Scientist: What is the target?

Colleague: A Tessaracoccus protein containing an Activator of Hsp90 ATPase homologue 1/2-like C-terminal domain. The site is mostly a face of beta strands, with some adjoining loops.

Scientist: Here is the target sequence: MQTADPAADLTNLEVSLAVHKPLADVWSALMTPPGNEALLGTGGRLGSKGDDWRATDGSYGVTRSFHPMEQIRFSWHADGEAPRTVVDLRLSDQDGHTRLDLAQDRLPVDADLDALSSHWEDALTRLADLA

And the starting minibinder, 82 residues long: QAERERRRERRRMLRRMEYYYRRARRRGAPPRALRRLRRLMRRFRNDPDGQPIGFNLFMDLVEAWPEDQMERRRERRRRRRQ

The predicted pose of the binder on its target:
């Protein structure tokens, strides 16, 4: 059991995606069960602040913040042994279209950043396709 | 031998969860957060094979509720001044 964990050896990643669809449409798609699963994996559900989920790929987390058409923030663990990370997805309007900006913080410095970036890029692409 | 160690680790996790639950209550966690923390503790007790995940979800929520409470307090103050 981990009782304390210093934050001195952490890193982060960021990925972005331009979506040629209106912000309201992307947000509406995200809020559907298929949209939640596009972001979090099969079985993932954002629910309300403080709700938890477990996806079939072994990942899990808790919804932390929920600001319509602006931001979703959640904790995220890749598997049962992975330490807590925090993911921040922001949506913004760019000339009638949507820009998605995702950041993942509290990553171990030895995390496979390329694999995680691909994971989130794939998630954002799935969401964009639903919209 | 390994099973005995797993049971001791689970008991330590439960004691930690109880500590953080009491701490959240003392610090003014709203009833909804306390209900969710209790639910996660019950799930942890009932799922001996899922102990890393259940404990991590509990600790994630412990870290999340103060941020939500601060946002709600700021919003209430803003509405009162308007």
């Amino acid at each position: 059991m981990q009782t304390a964990d210093p934050a001195a050896d952490l890193t982060n990643l960021e990925v972005s995606l331009a979506v040629h669809k209106p912000l309201a449409d992307v947000w509406s798609a995200l809020m559907t069960p298929p949209g939640n699963e596009a972001l979090l994996g099969t079985g993932g559900r954002l629910g309300s602040k403080g709700d938890d989920w477990r996806a079939t790929d072994g990942s899990y987390g808790v919804t932390r913040s929920f600001h319509p058409m602006e931001q979703i923030r959640f904790s995220w663990h890749a598997d049962g042994e992975a330490p807590r990370t925090v993911v921040d997805l922001r949506l913004s309007d760019q000339d009638g279209h949507t820009r998605l900006d995702l950041a993942q913080d509290r990553l171990p410095v030895d995390a496979d950043l390329d694999a995680l970036s691909s994971h989130w890029e794939d998630a954002l692409t799935r969401l964009a396709d639903l919209a | 031998q390994a099973e005995r160690e797993r049971r001791r680790e689970r008991r330590r996790m439960l004691r930690r969860m109880e500590y953080y639950y009491r701490r959240a209550r003392r610090r003014g966690a709203p009833p909804r957060a306390l209900r969710r923390l209790r639910r996660l503790m019950r799930r942890f007790r009932n799922d001996p094979d899922g102990q890393p995940i259940g404990f991590n979800l509990f600790m994630d929520l412990v870290e999340a509720w103060p941020e939500d409470q601060m946002e709600r307090r700021r919003e209430r103050r803003r509405r009162r001044r308007q």

Colleague: Every structure and binding outcome here is computed, and none is measured. Each candidate is compared with the parent sequence, the best design so far.

Scientist: Is E63W+E67P expected to enhance or reduce affinity?

Colleague: Expected to do neither, so the parent sequence stays. In the binder's third helix, W63 still packs against target R84 but loses the salt bridge, and P67 gives up bridges to target R64 and R73. Binder D68 also loses its bridge to target K49. New hydrogen bonds to target R64, K49 and S65 may compensate.

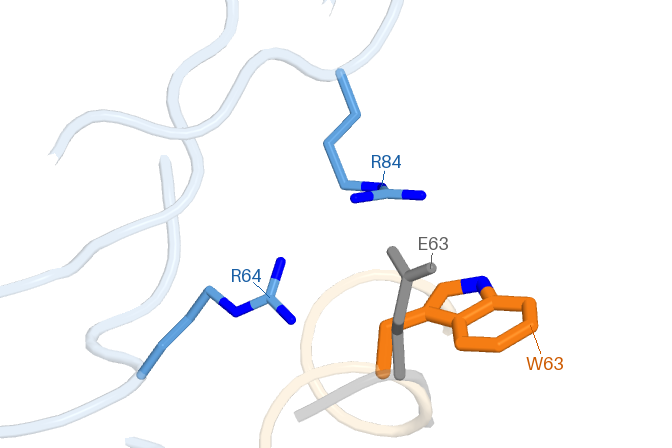
Binder E63W is shown near target R64 and R84, with the old side chain gray, the new one orange and target residues blue. In every panel, a dashed line is a polar contact in that particular model; the text counts only contacts that most of the models share.

Scientist: Does binding get worse or better with R43K+F55W?

Colleague: Worse, the prediction says. K43, in the second helix, keeps the salt bridge to target D52 and sheds arginine's close approach to the like-charged target R54. Neither residue at binder position 55 makes steady contact, so the contacts don't explain the decline.

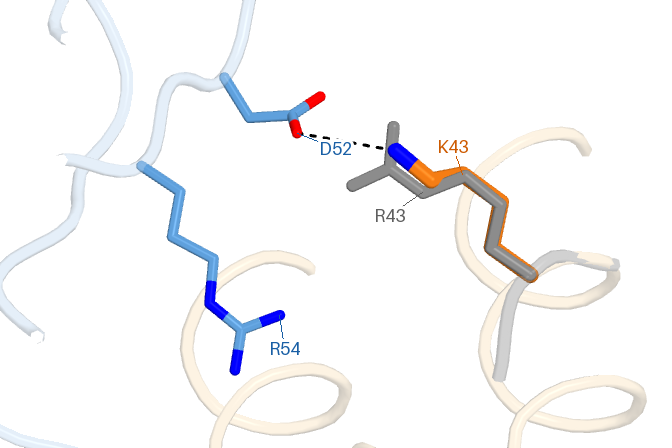
Binder R43K is shown with target D52 and R54.

Scientist: Rate R36K+I53V+D60N+A64G: helps, hurts or neutral?

Colleague: It is predicted to hurt badly, leaving no reliable binding arrangement. In the parent sequence, D60 in the third helix packs against target V62, hydrogen-bonds to S75 and H77, and forms a salt bridge with R84. Asparagine lacks the charge for that bridge, but with four mutations the cause is uncertain.

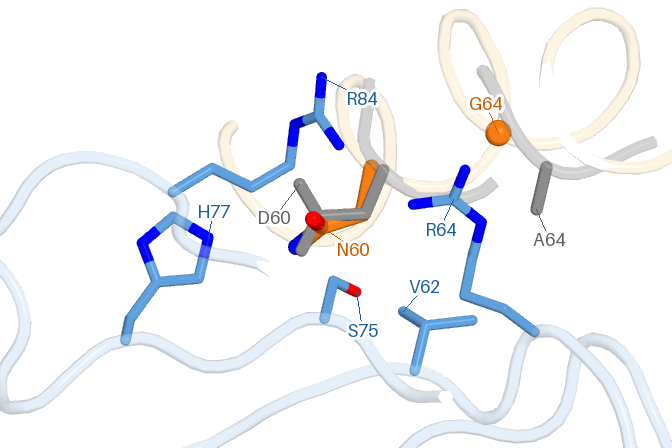
Binder D60N and A64G are shown with target V62, R64, S75, H77 and R84.

Scientist: What does D60N+E71W do to binding strength?

Colleague: Predicted strength falls sharply, and again the binder finds no dependable placement. Binder E71 only grazed target S65, H67 and R73, so suspicion falls on losing D60's charge, though a bulky tryptophan could also interfere.

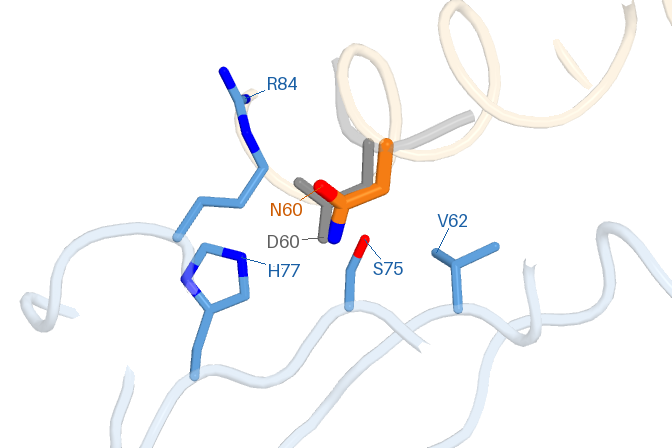
Binder D60N is shown with target V62, S75, H77 and R84.

Scientist: Would you label D60S+E71A a gain, a loss or neutral?

Colleague: A large predicted loss, with the docking uncertain. Alanine adds no bulk at 71, which weakens the crowding explanation. Serine at 60 is short and uncharged, and probably cannot reproduce aspartate's polar network.

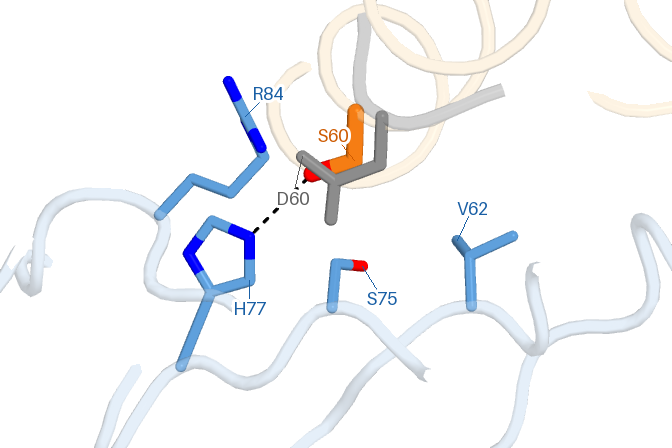
Binder D60S is shown with target V62, S75, H77 and R84.

Scientist: Where does P52T+I53V belong: stronger binder, weaker binder or no change?

Colleague: Stronger, as modelled, and it becomes the parent sequence. Both sit at the start of the third helix. V53 keeps isoleucine's packing against target R54 and Y60 but leaves G80. P52 brushed target Y60 and G80, while T52 brushes G80 and E81. The smaller valine or the removal of proline might let the helix settle better, but these contacts give no clear reason.

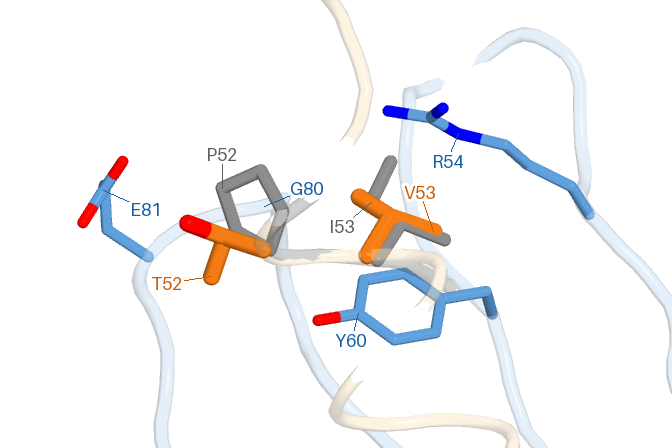
Binder I53V and P52T are shown with target R54, Y60, G80 and E81.

Scientist: Should N56S+E71D raise or lower affinity?

Colleague: It is expected to lower it greatly. Binder N56 hydrogen-bonded to target Y60 and packed against Y60 and H77, whereas serine keeps only the Y60 packing. E71, which bridges to target K49 in this parent sequence, loses steady contact as aspartate. Both replacements may simply be too short.

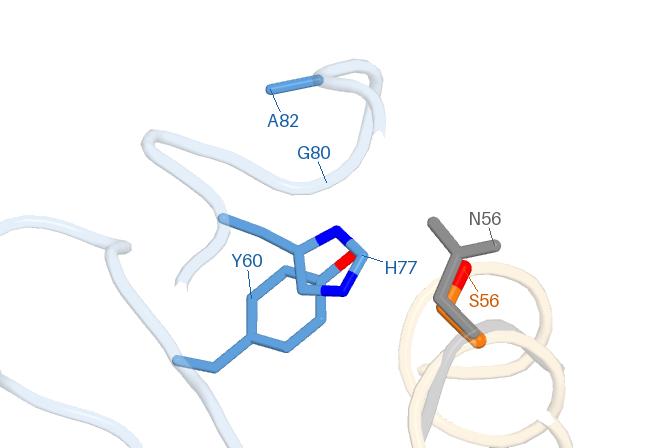
Binder N56S is shown with target Y60, H77, G80 and A82.

Scientist: Is binding better or worse with R32E+D60A+E63A+E71A?

Colleague: Much worse in the prediction, with no trustworthy complex. Binder R32 had no steady partner, but the alanines remove acids that faced target R84 and K49. Stripping negative charge opposite that basic surface is a plausible cause.

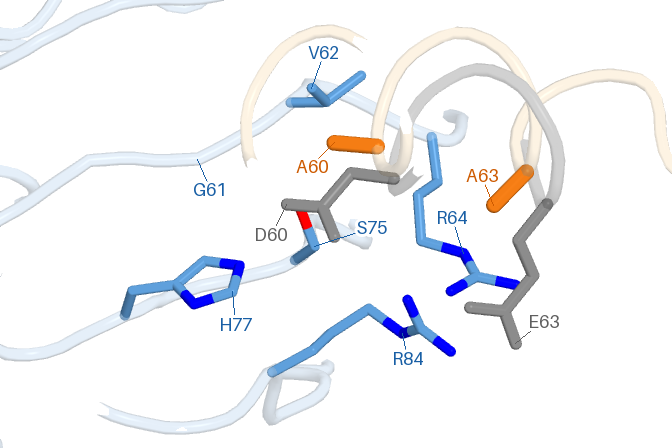
Binder D60A and E63A are laid onto the earlier design's pose, beside target V62, S75, H77 and R84.

Scientist: Does R10Q+E18R+R32E+D60S help, hurt or leave binding alone?

Colleague: It hurts severely, by prediction, and the binder's position is unresolved. Binder R10, E18 and R32 had no lasting target contacts, and E71 is retained. That points more firmly to D60, although effects on the binder's fold remain possible.

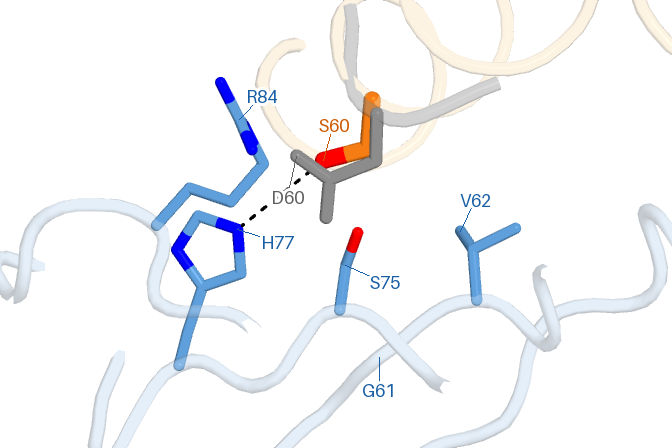
Binder D60S is shown with target G61, V62, S75, H77 and R84.

Scientist: How does R36Q+N56L+D60N+E71Y affect binding strength?

Colleague: Computed strength drops steeply, and no convincing pose emerges. The charges that paired with target D51, R84 and K49 all disappear, and leucine's side chain cannot make N56's hydrogen bond to target Y60. Any of these could contribute.

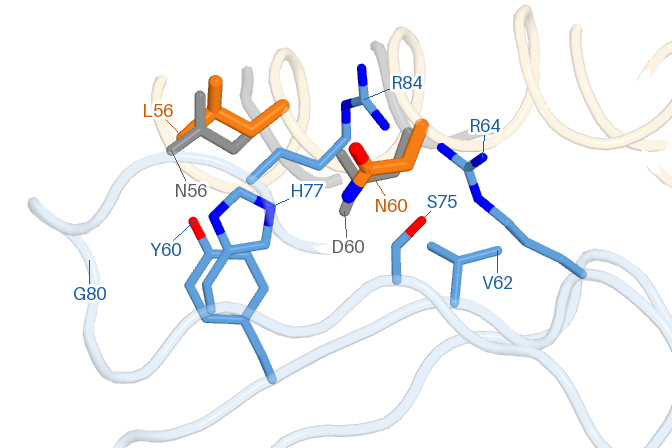
Binder D60N and N56L are shown with target Y60, V62, S75, H77 and R84.

Scientist: Gain, loss or neutral for A24S+R32D+R36K+R43E?

Colleague: A predicted gain, and all four enter the parent sequence. K36, in the second helix, does what arginine did: it hydrogen-bonds to the backbone of target K49, packs against G50 and bridges to D51. E43 gives up the bridge to target D52, which binder R39 takes up. Binder L57 and E67 gain packing against target R54 and R64 respectively. Binder positions 24 and 32 make no steady contact. Lower positive charge may suit this arginine-rich site, but no single mutation can take the credit.

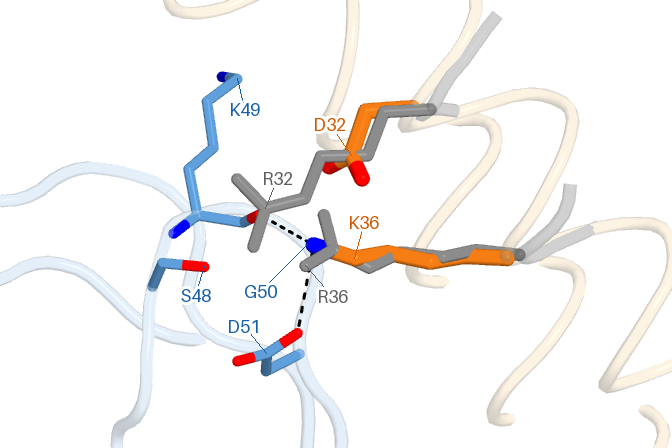
Binder R36K and R32D are shown with target S48, K49, G50 and D51.

Scientist: Is K36Q+L40A+D60M+E63V a stronger binder, a weaker one or unchanged?

Colleague: Far weaker as modelled, without a credible docking. Binder L40 only skimmed target D52. More suggestively, glutamine removes the charge facing target D51, while methionine and valine put hydrophobic groups where acids met target R84.

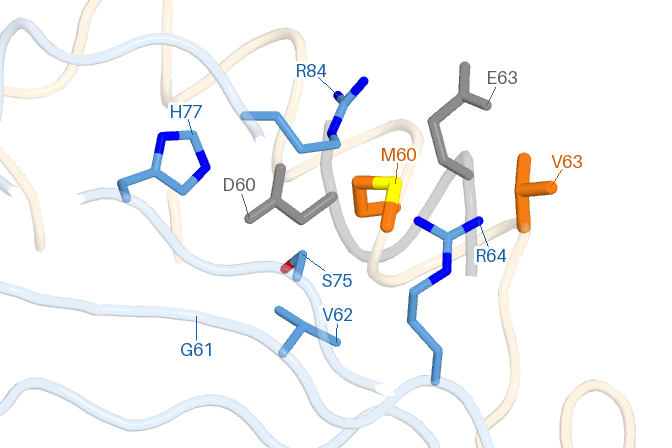
Binder D60M and E63V are laid onto the earlier design's pose, beside target V62, S75, H77 and R84.

Scientist: Would K36F+L57M+A64Q+E71D enhance or reduce affinity?

Colleague: A large reduction is expected, with the pose uncertain even though D60 remains. Phenylalanine cannot bridge to target D51. Methionine reshapes the side chain lying against target D52, R54, Y60 and G61, and glutamine might crowd target R64. Binder E71 now hydrogen-bonds to target S65 and H67, which aspartate may not reach. These effects cannot be separated.

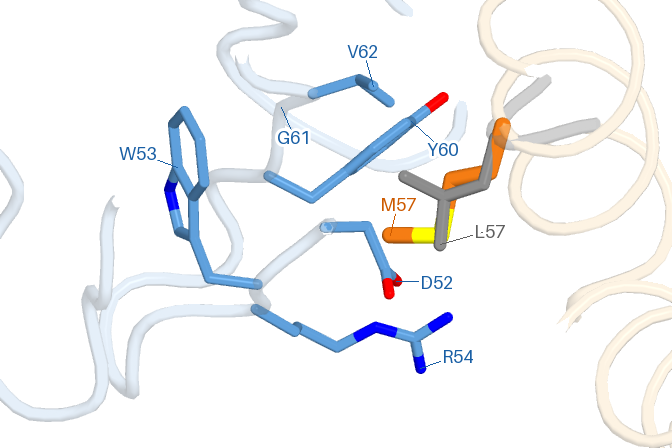
Binder L57M is shown with target D52, R54, Y60 and G61.

Scientist: Does F44V+G50Q make binding worse or better?

Colleague: Most likely neither, according to the prediction, so it is not kept. Binder position 44 has no steady target contact either way. Q50, in a binder loop, adds a hydrogen bond to target R54, and binder E43 bridges to R54 too. Perhaps offsetting that, binder A64 and E67 stop packing against target R64, and binder R72 nears the like-charged target K49.

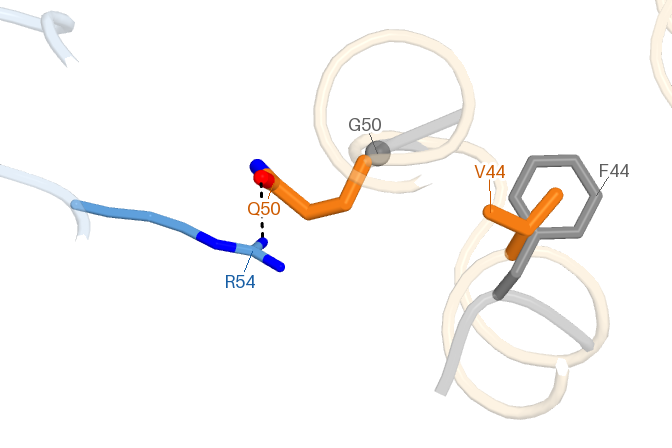
Binder G50Q and F44V are shown with target R54.

Scientist: How do you rate M59E+W65Q?

Colleague: It is predicted to hurt. In the third helix, E59 just grazes target R84, as methionine did, and position 65 has no steady contact before or after. Binder E43 gains a bridge to target R54, while E67 loses packing against target R64. That explains little, though the lost hydrophobic side chains may have supported the binder's fold.

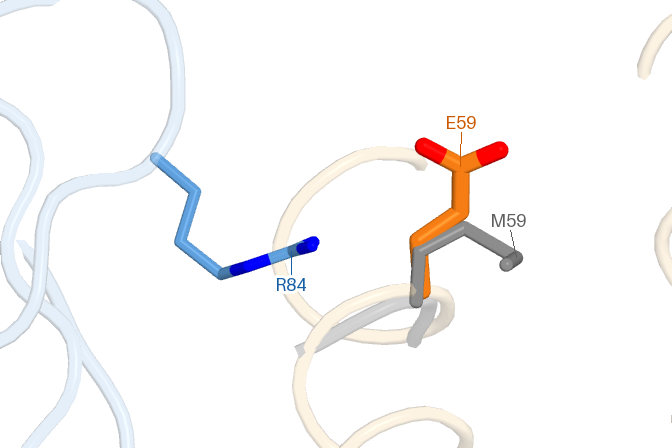
Binder M59E is shown with target R84.

Scientist: What is the impact of K36R+E63A+A64G+P66M?

Colleague: Predicted strength is about the same, and the parent sequence stands. R36 keeps the bridge to target D51, with its hydrogen bond moving to the backbone of G50. A63 and G64 scarcely touch target R84 and R64, binder E67 loses packing against R64, and M66 makes no steady contact. Those packing contacts seem dispensable, at least in this combination.

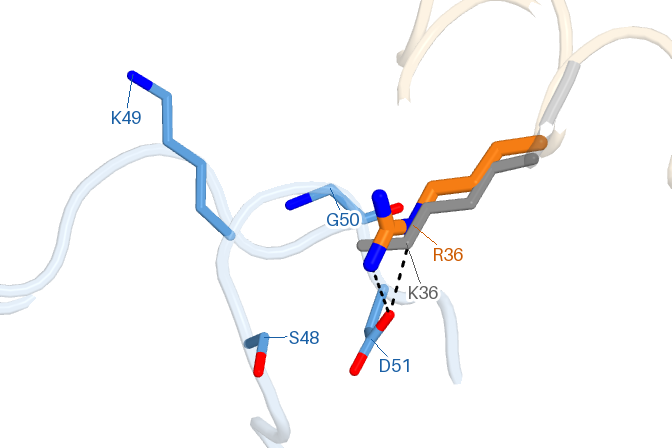
Binder K36R is shown with target S48, K49, G50 and D51.

Scientist: Which design is best overall?

Colleague: The one carrying A24S+R32D+R36K+R43E+P52T+I53V. It is predicted to bind far better than the start, with a confidently modelled interface.

Its sequence is: QAERERRRERRRMLRRMEYYYRRSRRRGAPPDALRKLRRLMREFRNDPDGQTVGFNLFMDLVEAWPEDQMERRRERRRRRRQ

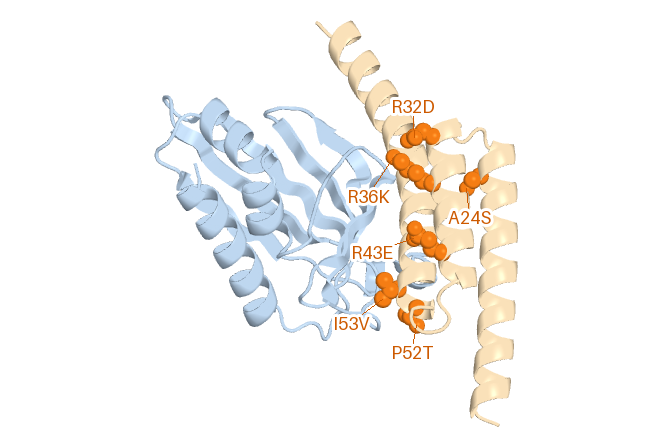
The whole final complex is shown with the target pale blue, the binder pale orange and side chains that differ from the start as orange spheres.

Scientist: So what does this target want from a binder?

Colleague: The predictions favor aspartate at binder position 60, meeting target S75, H77 and R84. Every candidate replacing it fares far worse, though none changes it alone. They also favor lysine or arginine at 36 for target D51, with binder R39 facing D52. Around target Y60, the best design uses valine at 53 and leucine at 57 for packing, and asparagine at 56 for a hydrogen bond. Glutamate at 71 looks worth keeping, although its partners vary and its replacements always come with other suspect mutations. Positions 63, 64 and 67 appear more tolerant.

The predictions argue against removing the charge at 36 or 60, or shortening 56 and 71 together. They also suggest care with side chains that make little target contact, and that an extra hydrogen bond or salt bridge need not improve binding.